The target is a bacterial lipoyl-binding domain-containing protein, possibly a single domain of it. The site spans several strands and the loops joining them, mixing hydrophobic side chains, glycines and charged residues.

Target sequence: MPGVIVEVRVEPGQEVAKGDILLILEAMKMQNEIRAADAGVVSAVHVAAHDTVGGGDKLVEFAPAAAAEE

The binder is a nanobody, and its starting sequence is: QVQLQESGGGLVQAGGSLRLSCAASGNTSGINTMGWYRQAPGKEREFVASINEDGSTYYADSVKGRFTISRDNAKNTVYLQMNSLKPEDTAVYYCAVEEGVTGSYYYFSFYWGQGTQVTVSS

The two are predicted to dock like this:
């Protein structure tokens, strides 16, 4: 069953914090805010508003984790 | 991976009631929306009802007022209470789950159950 991208709230190079909205996705007649699970940097966005997406489709890519903590 | 198992289907007389259950197992922490679809012989699979994590629901017009969707987040289980059943409700009922998986990517993931038969006799 496909989903539909309603809105994209991030772009490549953008820093995000945990909980920031990445995009709005419609699936099963419900709109859901898709939020960052952790802080990070967006390295790629594979979708645009109004795109239809299927299972396994990549939506947002994040840069690899930075240096280790103390 | 999420695995879905439906139960509660069967044969019932028109006007009767059934309660379907669907338990999700596996990596269930990313489940956003759970729902039900149905497919009658010779027809396309159609949406019945959905419920998101915060309890918001949406129903197809053909079932509003007769069917109630609910979920138990602790058990990762979605339910469909079907009242005032009609012969037109006869179908295989499929559980569906939408999940977001995070890591280096956010993915759209969608899972179907095996289906449970509901037959409503006149």
């Amino acid at each position: 069953m496909p989903g539909v991208i309603v809105e994209v709230r991030v772009e490549p190079g953008q820093e995000v914090a945990k909980g920031d909205i990445l995009l709005i996705l419609e699936a099963m007649k419900m709109q859901n805010e898709i939020r960052a699970a952790d802080a990070g940097v967006v390295s790629a966005v594979h979708v645009a508003a109004h795109d239809t997406v299927g299972g396994g489709d990549k939506l947002v890519e994040f840069a690899p984790a930075a240096a280790a903590e103390e | 991976q999420v695995q879905l198992q439906e139960s509660g289907g069967g044969l019932v007389q028109a006007g009767g009631s059934l309660r379907l259950s669907c338990a999700a197992s596996g990596n269930t922490s990313g489940i956003n929306t759970m729902g039900w679809y149905r497919q009658a012989p010779g027809k396309e699979r159609e949406f019945v009802a959905s419920i998101n994590e915060d309890g918001s629901t949406y129903y197809a017009d053909s079932v509003k007022g007769r069917f109630t969707i609910s979920r138990d987040n602790a058990k990762n289980t979605v339910y469909l209470q079907m009242n005032s059943l009609k012969p037109e409700d006869t179908a295989v009922y499929y559980c569906a789950v939408e999940e977001g998986v995070t890591g280096s990517y956010y993915y759209f993931s969608f899972y179907w159950g095996q289906g449970t038969q509901v037959t409503v006799s006149s």

Numbering runs sequentially along each chain, not by an antibody scheme. All structures and binding effects here are predicted from modelled interfaces, not measured. Every candidate edits the incumbent, the best binder so far.

Binder S56, in CDR2, grazes target M30. Does S56→A make the predicted association less stable?

No, stability is about the same, and the incumbent stays. Alanine brushes M30 just as lightly, so the hydroxyl probably adds little.

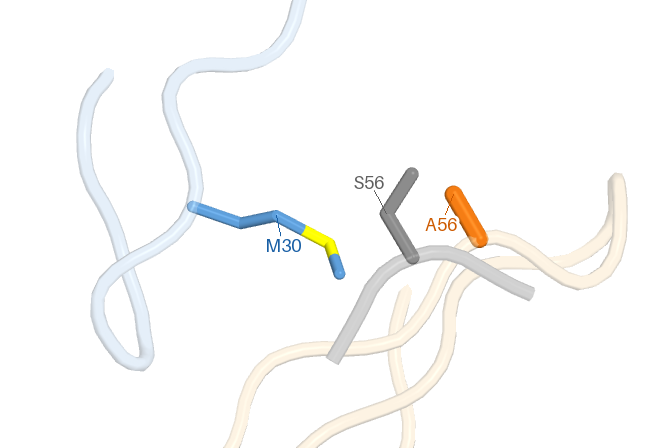
S56→A beside target M30, with the old side chain gray, the new one orange and the target blue. These views use one predicted model apiece and draw its polar contacts as dashes; some don't hold up in repeat predictions, and the text doesn't count them.

In CDR3, S109 lightly touches target G55 and G56. Is the binder predicted to bind better with S109→E?

Yes, better, and the edit is kept. Glutamate only skims the same glycines, while binder Y105 gains target H46 and binder F108 loses target P2. These contacts do not clearly explain the gain.

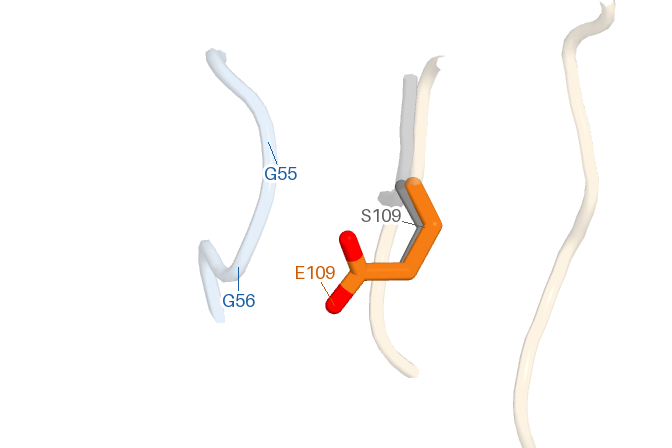
S109→E beside target G55 and G56.

CDR3's F108 nestles among target G3, L25, A27, V53, G54, G55 and L59, with backbone hydrogen bonds to G56 and D57. What happens to predicted binding with F108→G?

It stays about level, and the edit is dropped. Glycine merely grazes target G54 to G56, and the pose shifts. Binder T33 and Y37 lose contacts, but binder V101 reaches target I34 and L59, and the N32 residues of the two chains hydrogen-bond. This rearrangement may offset the missing ring.

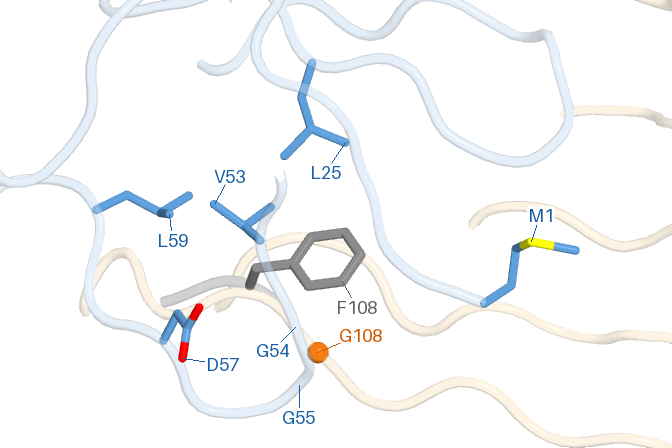
F108→G with target L25, V53, G54, G55 and L59.

Y105, in CDR3, rests against target H46, K58 and E61. With Y105→V, would the binder be expected to hold on more firmly?

Yes, far more firmly, and this becomes the incumbent. Valine retains K58 and E61 but leaves H46. Neighboring binder Y106 trades side-chain contact with target L59 for L22, A36 and a hydrogen bond to A37's backbone. A compact, strand-favoring residue may help this stretch settle against the target's strand.

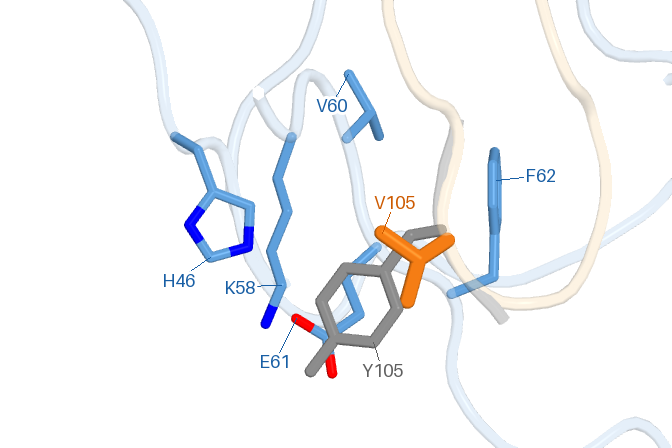
Y105→V with target H46, K58 and E61.

Does F108→D, replacing the ring beside target L25, V53 and L59, make the modelled association less stable?

Yes, much less, so phenylalanine stays. No reliable pose emerges. Burying a charge among hydrophobic side chains is probably costly in a way that glycine's empty space is not.

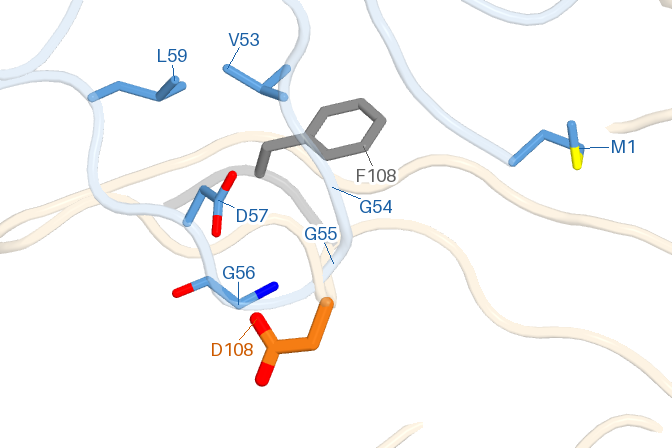
F108→D laid onto the incumbent's pose, near target V53, G54, D57 and L59.

G35, in CDR1, makes slight contact with target M28. Is predicted binding better with G35→F?

No, far worse, and glycine is retained. The complex cannot be modelled with confidence. A large ring probably crowds the space M28 occupies.

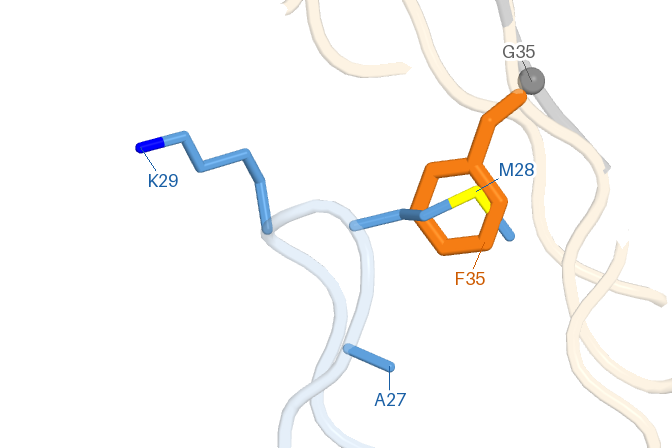
G35→F laid onto the incumbent's pose, near target A27, M28 and K29.

In CDR2, S50 contacts target M28 and hydrogen-bonds to its backbone, while Y58 lies against target K29. In CDR3, F108 fills its hydrophobic patch and F110 meets target M1 and M28. What happens to predicted binding with S50→R, Y58→K, F108→L and F110→Y together?

It falls sharply, no dependable pose is found, and none is kept. New positive charges near K29 and crowding around M28 are plausible causes, but no edit can be singled out.

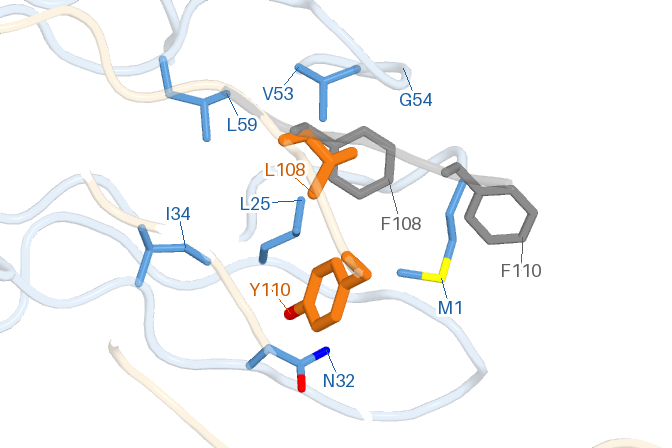
F108→L and F110→Y with target M1, L25, V53 and L59.

With F108→H, a different ring against target G3, L25, A27, V53, G54 and L59, would the modelled hold be firmer?

No, far weaker, and the incumbent stands. Histidine preserves the backbone bonds but loses G3 and A27, while binder T102 and Y106 let go of target A37 and A36, respectively. Like aspartate, it seems too polar for this patch.

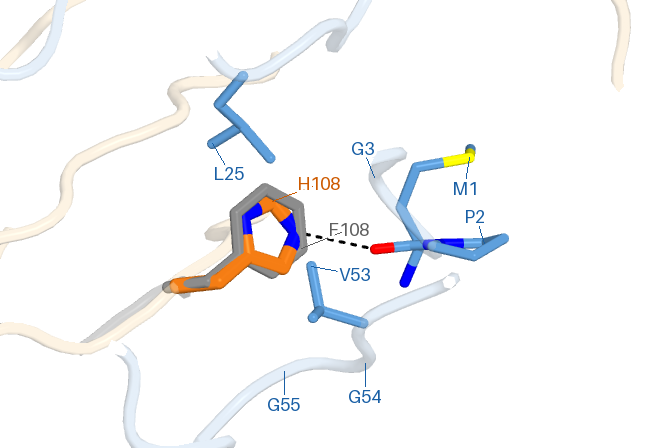
F108→H with target G3, L25, V53 and G54.

E98, in CDR3, leans on target A27. Does E98→L make the predicted association less stable?

No, it is about as stable, and the edit is not adopted. Leucine meets target L25 and N32 instead. Binder F110 gains target A27 and binder Y107 swaps target K58 for G56, but framework Y37 and F47 lose target M28. Gains and losses appear to cancel.

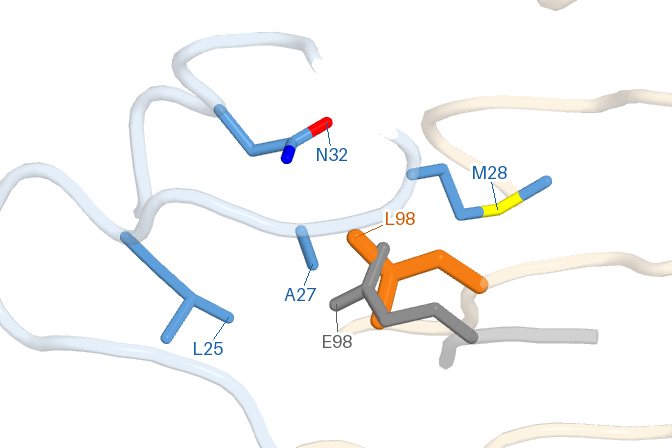
E98→L with target L25, A27, M28 and N32.

CDR3's S104 shares a backbone hydrogen bond with target F62. Is the binder expected to bind better with S104→V?

No, far worse, with no trustworthy pose, so serine stays. Branching right beside the backbone may disturb the pairing with F62.

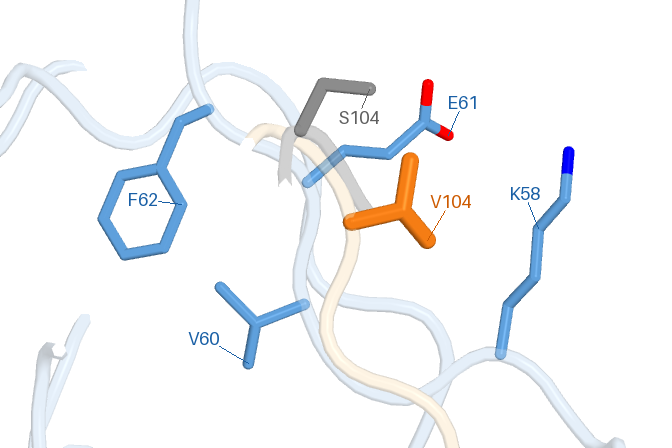
S104→V near target V60, E61 and F62.

Binder V105 sits against target K58 and E61. What does V105→I do to predicted binding?

It changes little, and valine remains. Isoleucine touches the same residues, so its extra carbon apparently adds nothing useful.

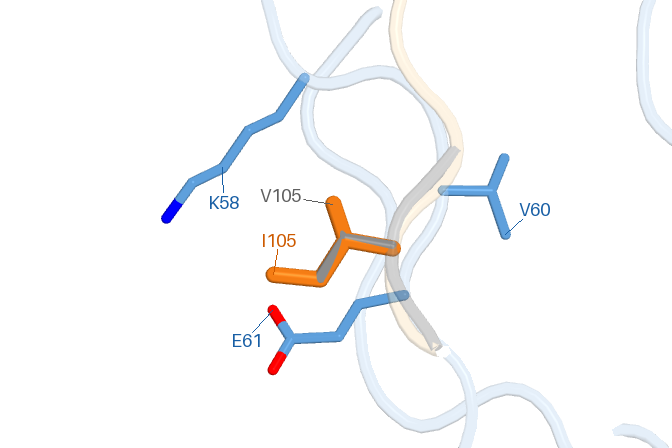
V105→I with target K58, V60 and E61.

CDR3's Y106 contacts target L22, I34, A36 and F62, hydrogen-bonds to A37's backbone, and pairs its own backbone with L59 and V60. Binder S104 pairs with target F62, Y107 touches target K58, and F110 meets target M1 and M28. Would S104→K, Y106→W, Y107→A and F110→L give a firmer predicted hold?

No, a far weaker one, and all are discarded. The backbone pairing survives and lysine reaches target P64, but tryptophan's side chain meets only I34 and L59, alanine makes glancing contact, and leucine loses M28. Binder W112 also leaves target M1, and binder E109 loses a hydrogen bond it has formed to target G56's backbone. Thinner packing around the methionines may contribute, though the edits cannot be separated.

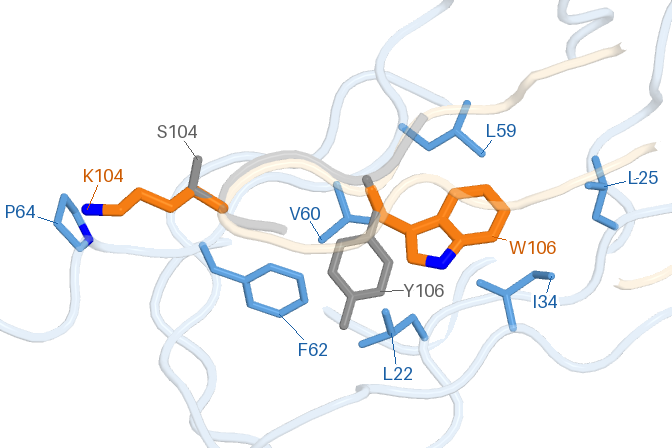
Y106→W and S104→K with target I34, L59, F62 and P64.

Does S104→I, at the backbone link to target F62, make the modelled association less stable?

Yes, much less, and it is dropped. No convincing pose appears. Isoleucine branches beside the backbone like valine, whereas lysine does not and preserves the link, which points to shape more than size.

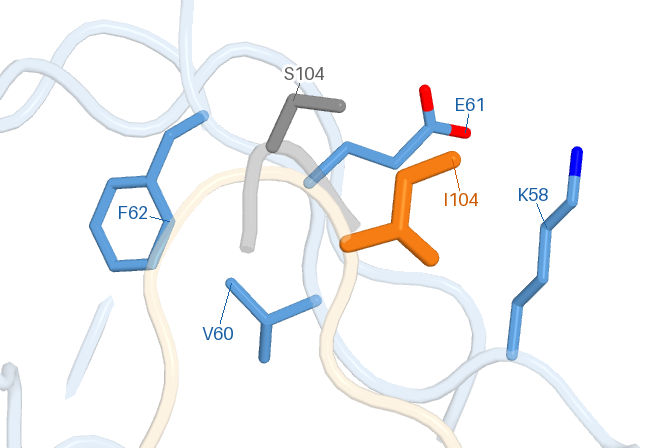
S104→I near target V60, E61 and F62.

Is predicted binding better with Y106→L, which replaces the ring lying among target L22, I34, A36 and F62?

No, about the same, so tyrosine stays. Leucine contacts I34 and L59 and still pairs with the backbone of L59 and V60. That pairing and some hydrophobic cover may matter more than tyrosine's reach.

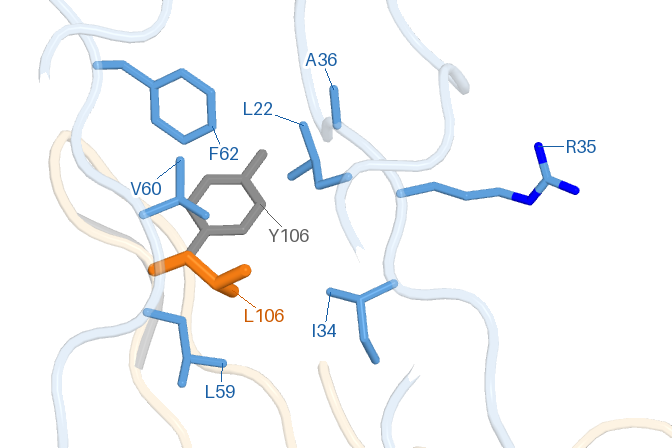
Y106→L with target L22, I34, L59 and V60.

In CDR2, I51 has no lasting target contact and S56 grazes target M30. In CDR3, Y106 lies by target L22 and I34, and Y107 by target K58. What happens to predicted binding with I51→L, S56→D, Y106→W and Y107→R?

It decreases, and the incumbent stands. Leucine still makes no steady contact, aspartate presses on M30, and tryptophan meets target I34, L59 and V60 but loses L22 and the A37 bond. Arginine hydrogen-bonds to target G56's backbone, which binder E109 no longer does, and brings positive charge close to K58. Repulsion may contribute, but it is not tested alone.

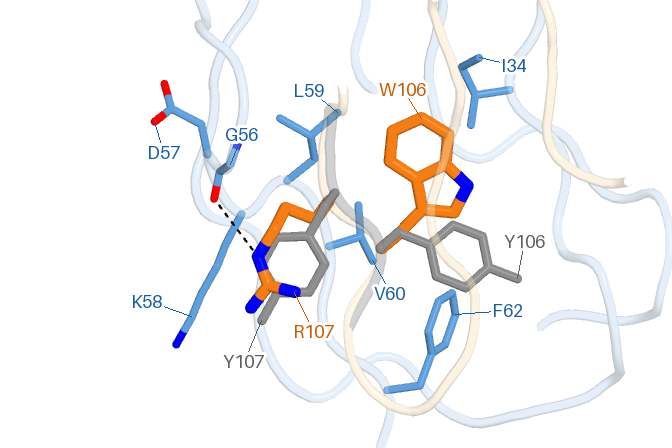
Y106→W and Y107→R with target I34, G56, K58 and L59.

CDR1's T33 touches target M28 and M30 and hydrogen-bonds to target N32. In CDR3, G100 has no steady contact, S104 pairs with target F62, and Y107 rests on target K58. Would T33→V, G100→I, S104→R and Y107→S be expected to give a firmer hold?

Yes, firmer, and all are kept. Valine retains both methionines without the hydrogen bond, isoleucine reaches target I34, and arginine adds a salt bridge to target E61 while preserving the F62 link. Serine only skims the target, and binder T102 and Y106 lose target A37 and A36, respectively. The new packing and charge pair plausibly outweigh the losses, though no single edit earns the credit.

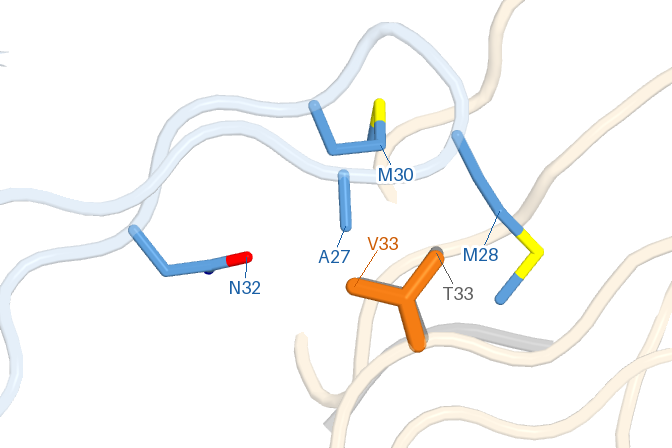
T33→V with target M28, M30 and N32.

The best design overall carries T33→V, G100→I, S104→R, Y105→V, Y107→S and S109→E. It has a confidently modelled interface and is predicted to bind far better than the start.

Final sequence: QVQLQESGGGLVQAGGSLRLSCAASGNTSGINVMGWYRQAPGKEREFVASINEDGSTYYADSVKGRFTISRDNAKNTVYLQMNSLKPEDTAVYYCAVEEIVTGRVYSFEFYWGQGTQVTVSS

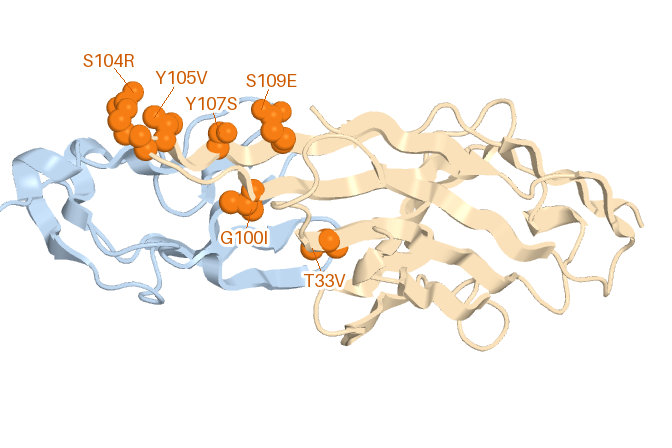
The final complex, with the target pale blue, the binder pale orange and the changed side chains as orange spheres.

What does this target want from a binder?

The predictions favor a CDR3 whose backbone pairs with target G56, D57, L59, V60 and F62. Binder position 104 suits serine or, in combination, arginine facing target E61. Position 105 prefers valine or isoleucine to tyrosine, 106 accepts tyrosine or leucine, and 109 favors glutamate over serine. Phenylalanine at 108 covers target L25, V53 and L59, with glycine matching it only in a shifted pose.

Around target M1, M28 and K29, the favored design keeps aromatic residues at binder 37, 47, 58, 110 and 112, and small ones at 35 and 50. The predictions argue against bulk at 35, valine or isoleucine at 104, and polar or charged side chains at 108. Tryptophan at 106 and positive charge beside target K29 or K58 are also suspect, but appear only alongside other edits.